Engineer: The target is an archaeal DsrE family protein: MSCWILPKMEKSLHSQLRRFNNLREGIKMVKYTFLVCTEPYKYEAIDSMLNIAEAILKKGNEIRGFFFFGSGVYNIKRDINPGTTCRNIPERLEKFIMKHNIKAVGCSTWISMTGLKSECFIDGAYEEGLGDLSNWVSESEKLIVFGAGG

The starting minibinder is: SEEEEIEEEIEEPLLKLVDAIDNDELENAEEILNELLKLYWKLKRTNRIYPEVSEDKKTITFHVEPPPQ

Predicted structure:
């Protein structure tokens, strides 16, 4: 169930540790990557994720991007509409990434397997392979994962 | 609105959570997360998340579970 990406990411992580130590002494700025494996309406987890993301930016940090994997790809599907039951998560995500110019990328393999079409993506979202995730993690001090293994 | 009320009540704990994560103070981060969950339950939200931290403290995985019974 776990994706094989973690071994490749370990090589990138070693160089990031050196950079992280240097930044802690002078200016507090941390770059974050989000790996999102949770569907939009599971116990309001994605609302919590976006609240954390907003706080990250308010502290002067940077978000490299949101990478959606597994069931998480439904977060970029525009036409999932909860009615009045809970907040419209794809709409909230769209507003967030467009406001802050943050990348939102769905894993191409999972997009294909779920039948999600690019015409249905929220604005600013697109699909790519795991190479983008690997690069983002190597550039970031922190990786935040929601719903590991998904 | 409900969204504005939540943002106002949880903003300070969220900022403290990020500070703790930024500084690798992960025991403090867990305590702050537990306080945030109590606020969510007071507002009739059903969030249940808990952190798992990688050995090198770079990766923080938020597991999502059903609410406790």
């Amino acid at each position: 169930m776990s994706c094989w990406i973690l071994p490749k990411m370990e090589k990138s992580l070693h160089s990031q540790l050196r950079r992280f130590n240097n930044l802690r002494e002078g200016i507090k700025m941390v770059k974050y990557t989000f790996l999102v494996c949770t569907e939009p309406y599971k116990y309001e987890a994605i609302d919590s994720m976006l609240n954390i993301a907003e706080a990250i930016l308010k502290k002067g940090n940077e978000i490299r991007g949101f990478f959606f994997f597994g069931s998480g790809v439904y977060n970029i599907k525009r036409d999932i509409n909860p009615g009045t039951t809970c907040r419209n998560i794809p709409e909230r995500l769209e507003k967030f990434i467009m406001k802050h110019n943050i990348k939102a990328v769905g894993c191409s393999t999972w997009i294909s397997m779920t039948g999600l079409k690019s015409e249905c993506f929220i604005d600013g979202a697109y699909e790519e392979g795991l190479g983008d995730l690997s690069n983002w993690v190597s550039e970031s001090e922190k990786l935040i994962v929601f719903g590991a293994g998904g | 609105s409900e969204e504005e009320e939540i943002e106002e009540e949880i903003e300070e704990p969220l900022l403290k959570l990020v500070d703790a994560i930024d500084n690798d103070e992960l025991e403090n981060a867990e305590e702050i997360l537990n306080e945030l969950l109590k606020l969510y339950w007071k507002l009739k939200r059903t969030n249940r998340i808990y952190p798992e931290v990688s050995e090198d403290k770079k990766t923080i995985t938020f597991h999502v579970e059903p609410p406790p019974q």

Analyst: All structures and binding effects here are predictions, and none come from measurements.

Engineer: Is it correct to say that T46N, in a binder loop, outperforms the starting design?

Analyst: Correct, it is predicted to bind far better. Threonine only grazes the target's Y43 and E44. With asparagine, the backbone at 46 hydrogen-bonds to E44, and the binder's N47 gains a bond to the E44 backbone. Asparagine permits turn shapes that branched threonine resists, which may seat the loop better. This mutant becomes the reference.

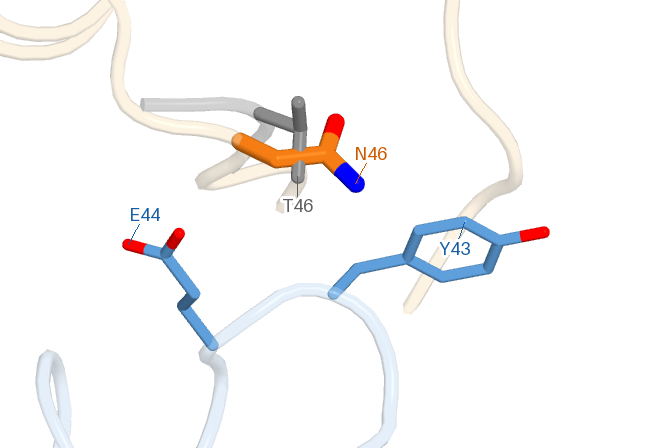
T46N beside target Y43 and E44, with the old side chain gray, the new one orange and target residues blue. Dashes in these pictures mark polar contacts in a single prediction; the text counts only contacts that most of the models share.

Engineer: If F62I were made in the binder's second strand, would it lose grip?

Analyst: Yes, its predicted grip loosens sharply. Phenylalanine packs against the target's I144 and F146. Isoleucine keeps F146 and the backbone pairing with target V145 and G147, but no longer reaches I144, and the binder's I60 loses that contact too. Strand pairing alone does not seem to secure the fit.

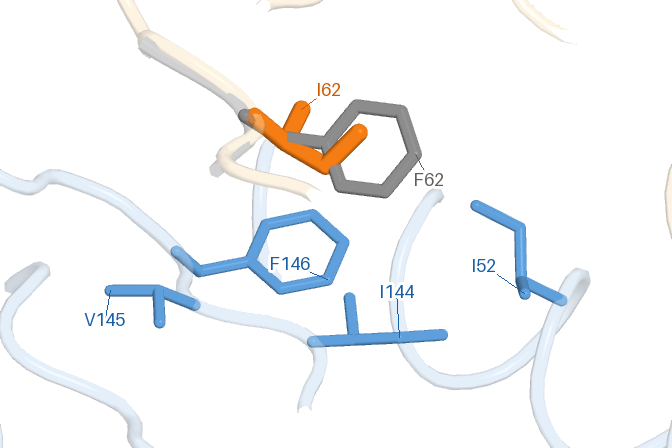
F62I with target I52, I144, V145 and F146.

Engineer: Is the loop mutation R45M tolerated without loss of affinity?

Analyst: No, predicted affinity falls. Arginine lies against the target's E44 and forms a salt bridge with it, whereas neutral methionine hardly meets it. The bond from binder N47 to the E44 backbone also goes. A positive charge probably suits this acidic spot.

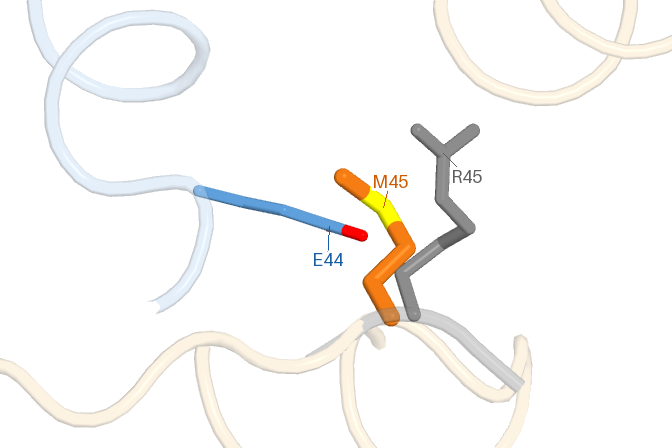
R45M near target E44.

Engineer: Does R45N, at the same position, outperform the reference?

Analyst: No, it is predicted to underperform. Asparagine is polar but short and uncharged, and makes no lasting contact in place of the salt bridge. The binder's N46 also trades its bond with target E44 for one to the Y43 backbone. Neither length nor polarity alone appears to replace arginine, so R45 stays.

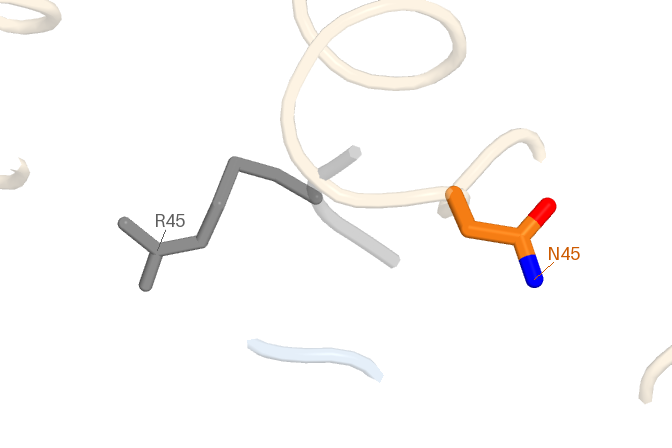
R45N, with the old binder laid onto the new pose and no target residue close enough to draw.

Engineer: Would L15W, in the first helix, loosen the grip?

Analyst: Yes, by a wide margin in the prediction. Leucine rests on the target's A55, K58 and K59, where the lysines' carbon chains offer a greasy surface. Tryptophan keeps the lysines but loses A55. I infer that its ring is too bulky to settle against the small alanine.

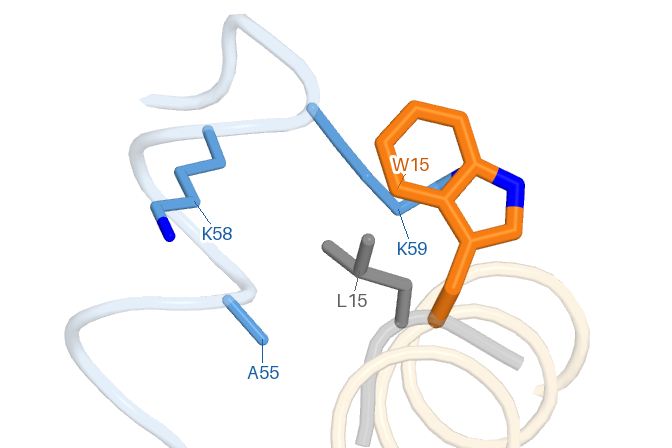
L15W with target A55, K58 and K59.

Engineer: Is L17P tolerated in that helix?

Analyst: No, the predicted loss of affinity is large. Leucine packs against the target's I52, while proline holds no contact and the binder adopts a different pose. Proline lacks the backbone hydrogen that a helix needs, so it probably distorts the helix as well as removing a hydrophobic contact.

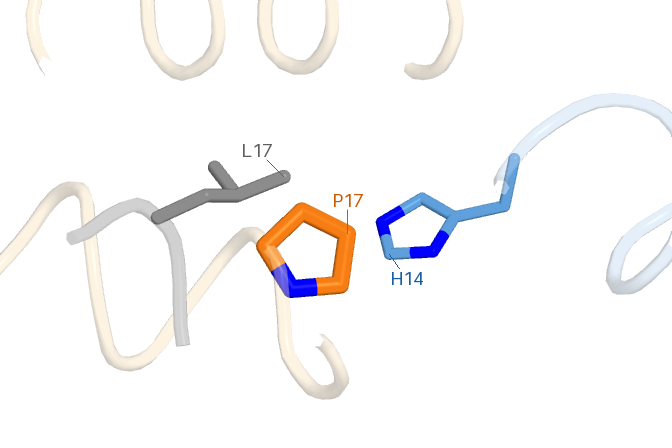
L17P near target H14, with the old binder laid onto the new pose.

Engineer: Is it correct that I60V, in the second strand, binds better than the reference?

Analyst: Incorrect, it is expected to bind worse. Like isoleucine, valine pairs its backbone with the target's L143 and V145 and packs against I144. Being one carbon smaller, it may fill the space less well, though its own contacts are unchanged and do not explain the drop.

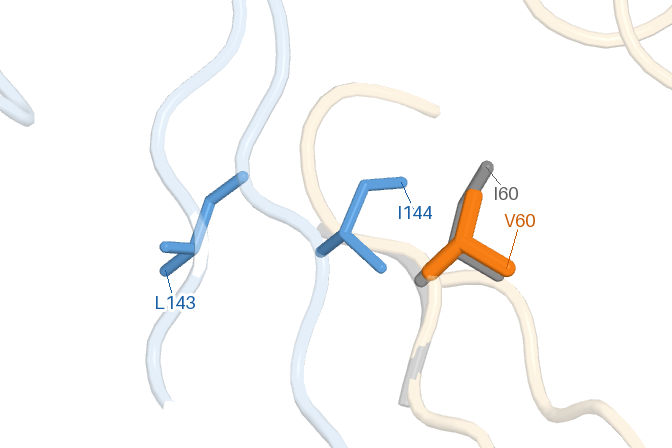
I60V with target L143 and I144.

Engineer: Would H63F, further along that strand, cost any grip?

Analyst: No, the modelled grip tightens. Histidine has no stable contact, and phenylalanine only brushes the target's A148. Elsewhere, binder R45 gains a salt bridge to target D47, and binder N47 hydrogen-bonds to D47 and packs against E44. The backbone bond from binder N46 to E44 is lost, as is the packing of binder P66 and P67 on target Y43. The benefit may therefore be indirect. T46N+H63F is now the reference.

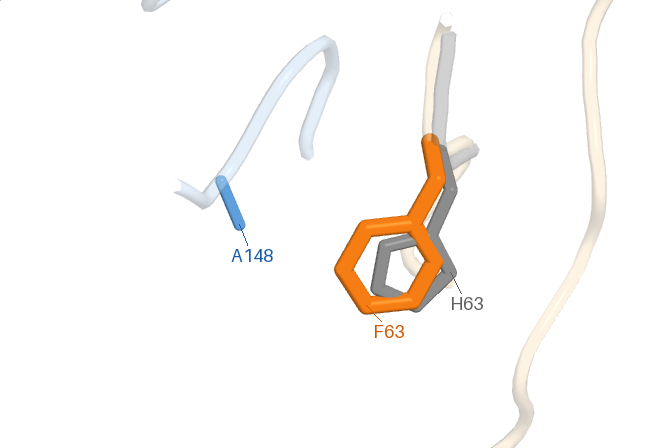
H63F beside target A148.

Engineer: Is I32V, in the second helix, tolerated?

Analyst: No, predicted affinity drops steeply. Neither residue has a persistent contact with the target, yet binder I10 leaves target N51, binder L15 leaves target K58, and binder R45 loses its bridge to D47. Isoleucine may support the binder's own fold, holding those residues in place.

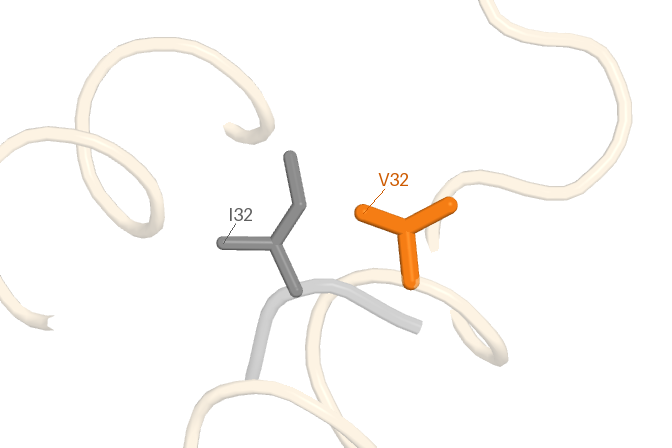
I32V, with the old binder laid onto the new pose and no target residue within drawing range.

Engineer: Does P13T, in the first helix, beat the reference?

Analyst: No, it is predicted to fall short. Neither side chain engages the target, but binder E7 loses a salt bridge to target R87 and binder I10 loses its packing on N51. Although proline usually disfavors helices, here it may set a local shape that aims those residues at the target.

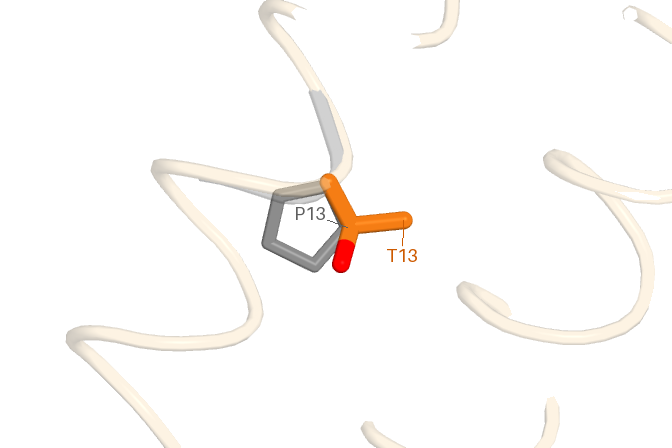
P13T, with no target residue near enough to draw.

Engineer: If the loop mutation I49L were made, would the binder lose grip?

Analyst: No, its predicted grip stays about the same. Isoleucine packs against the target's A45 and F146, and leucine keeps F146 while exchanging A45 for S48. Some hydrogen bonds from binder N47 disappear, while binder F63 gains packing on target G147. The site seems to accept either hydrophobic shape, and the reference keeps I49.

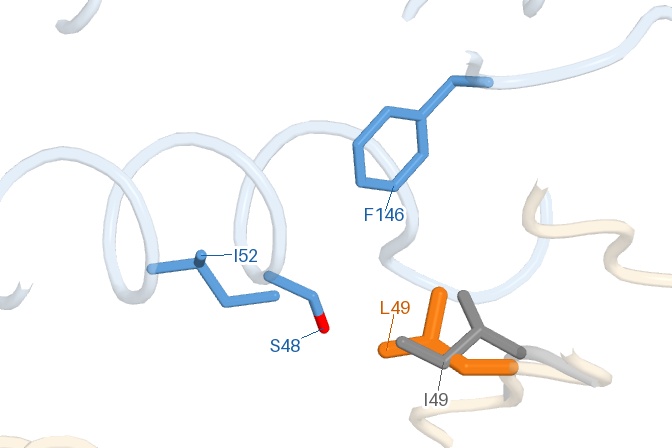
I49L with target S48, I52 and F146, the old binder laid onto the new pose.

Engineer: Is F62V tolerated in the second strand?

Analyst: Yes, with predicted affinity essentially unchanged. Valine keeps the backbone pairing and the contact with target F146, but loses I144, just as isoleucine does. So losing I144 cannot by itself account for the F62I result. The reference now includes H63F, which could matter, but the contacts do not explain the difference. F62 stays.

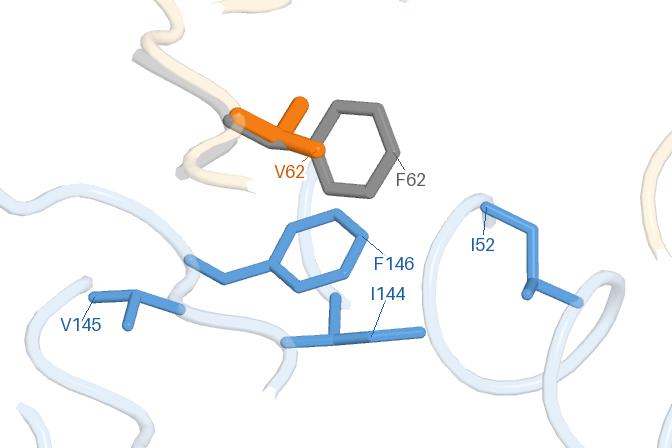
F62V with target I52, I144, V145 and F146.

Engineer: Is it correct that E11Q, in the first helix, outperforms the reference?

Analyst: Incorrect, it is predicted to do far worse. Glutamate forms a salt bridge with the target's K58, and glutamine offers only a hydrogen bond. Binder L15 also loses K58, and binder E7 loses target R87. Since the side chains are nearly the same size, the charge is probably what counts.

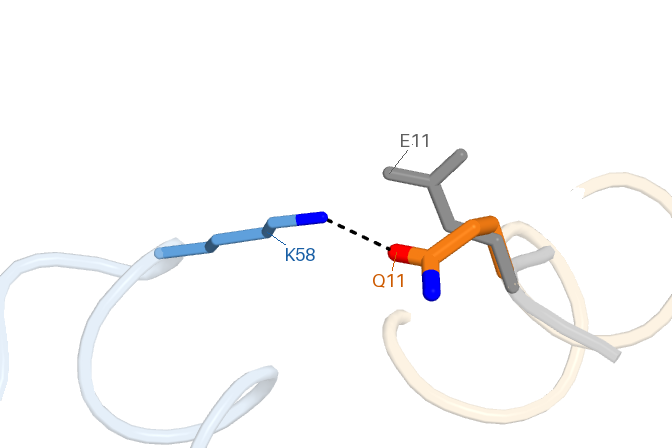
E11Q beside target K58.

Engineer: Would I10N, next door, loosen the grip?

Analyst: Yes, the computed grip is much weaker. Isoleucine packs against the target's N51, but asparagine finds no steady partner. Along the helix, E7 loses its bridge to target R87, and L15 and D19 lose packing on target K58 and K59. A nonpolar side chain seems to seat this helix better, even opposite a polar residue.

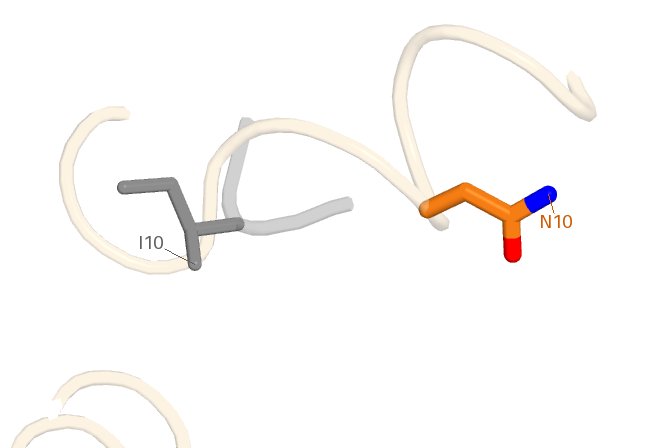
I10N, with the old binder laid onto the new pose and no target residue close enough to show.

Engineer: Back in the loop, is N46L tolerated?

Analyst: No, predicted affinity falls a long way. In this reference, asparagine only skims the target's Y43 and E44. Leucine gains a backbone bond to E44, but binder N47 loses its bond to the E44 backbone. Binder R45 loses target D47 and sits near the like-charged R87. The arrangement of the whole loop likely matters more than the bond at 46.

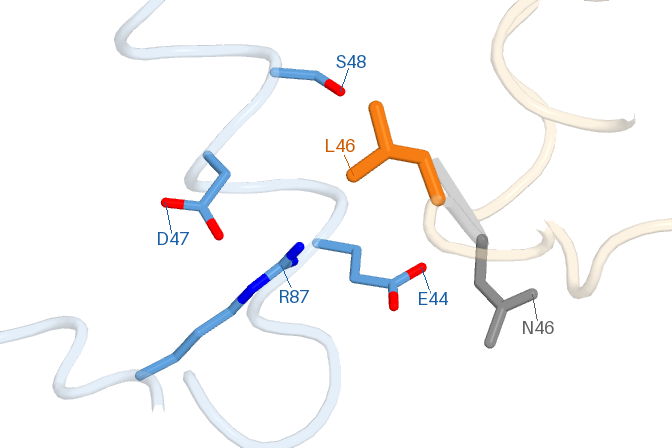
N46L with target E44, D47, S48 and R87.

Engineer: Does D22L, at the end of the first helix, improve on the reference?

Analyst: No, it fares far worse in the prediction. Aspartate packs against the target's V30 and hydrogen-bonds to Y32 and N61. Leucine's side chain cannot make those bonds, which suggests they are an important anchor. The mutant has no reliable pose, so its contacts remain uncertain.

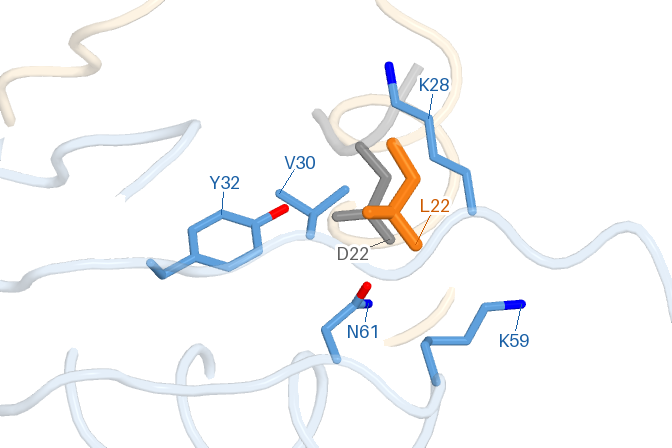
D22L with target K28, V30, Y32, K59 and N61.

Engineer: Would L17I, in the same helix, lose grip?

Analyst: Yes, a great deal by the prediction. Isoleucine does not maintain leucine's contact with target I52. Binder I21 gains contacts with target K142 and I144, but E7, I10 and L15 each lose one, suggesting a shifted helix. Together with L17P, this points to leucine's particular reach and helix-friendly shape, beyond hydrophobicity alone.

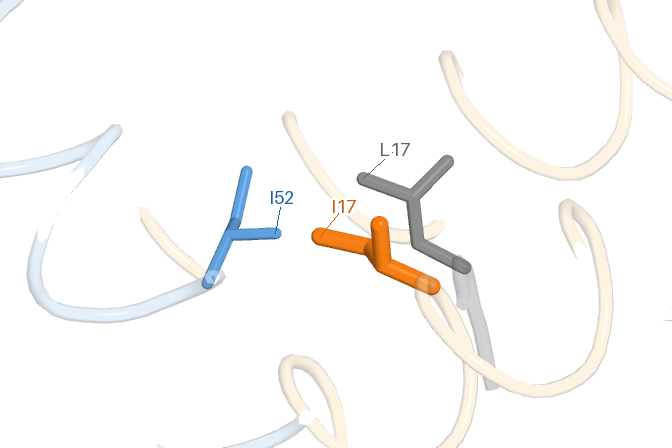
L17I near target I52.

Engineer: Is F62Y tolerated in the second strand?

Analyst: No, some predicted affinity is lost. Tyrosine preserves the backbone pairing and the packing on target I144 and F146, but binder R45 and N47 lose their bonds to target D47. The added hydroxyl may sit poorly in these greasy surroundings. With valine tolerated and isoleucine not, no simple size rule fits this position.

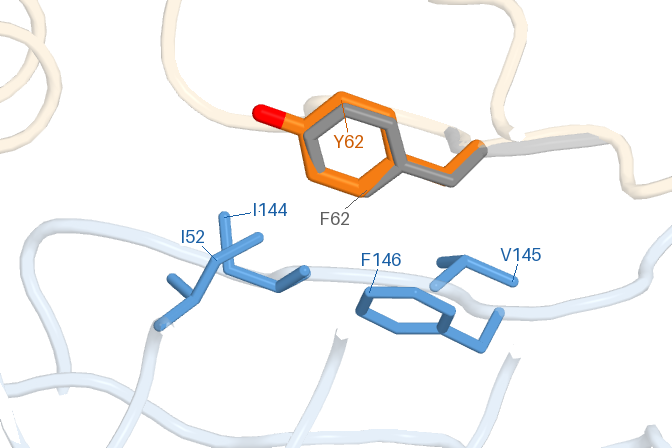
F62Y with target I52, I144, V145 and F146.

Engineer: Is it correct that N46H, in the loop, outperforms the reference?

Analyst: Incorrect, it is predicted to underperform badly. Histidine gives up even asparagine's light touch on target Y43 and E44. Binder R45 and N47 both lose target D47, and R45 again lies near R87. Since threonine, leucine and histidine all do much worse, asparagine's compact size and turn preference probably shape this loop.

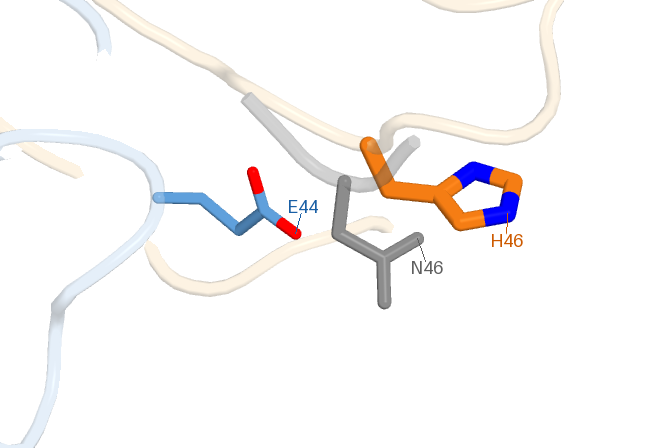
N46H near target E44.

Engineer: Which design is best overall?

Analyst: T46N+H63F, which is predicted to bind far better than the start and has a confidently modelled interface. Its sequence is: SEEEEIEEEIEEPLLKLVDAIDNDELENAEEILNELLKLYWKLKRNNRIYPEVSEDKKTITFFVEPPPQ

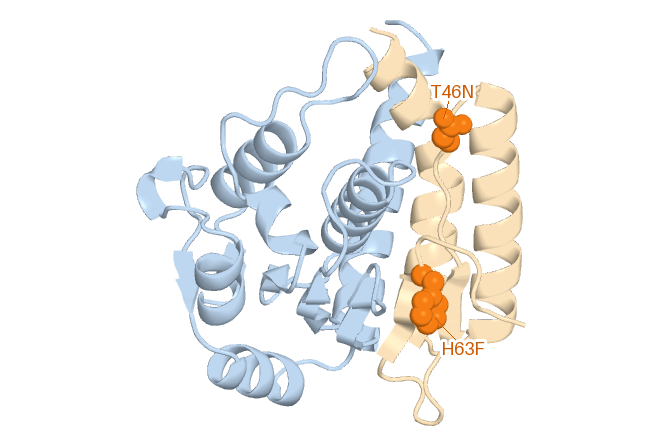
The final complex, with the target pale blue, the binder pale orange and the side chains that differ from the start as orange spheres.

Engineer: So what does this target want from a binder?

Analyst: The predictions favor a helix, a strand and a loop working together. The helix needs well-fitted aliphatic side chains at I10, L15 and L17 against the target's N51, A55 and I52. It also needs acidic ones: E11 for target K58, and D22 for target Y32 and N61.

The binder's strand pairs with target L143 to G147, with isoleucine preferred at 60 and phenylalanine at 63. Position 62 does best with phenylalanine or valine. In the loop, the predictions favor positive R45 and polar N47 facing the target's acidic E44 and D47, with asparagine between them. Position 49 accepts isoleucine or leucine against target F146.

They disfavor removing the charges at 11, 22 or 45, adding bulk at 15 or 46, making 10 polar, and putting proline or isoleucine at 17. The binder's P13 and I32 are also best kept, since even residues with no steady target contact can affect predicted binding.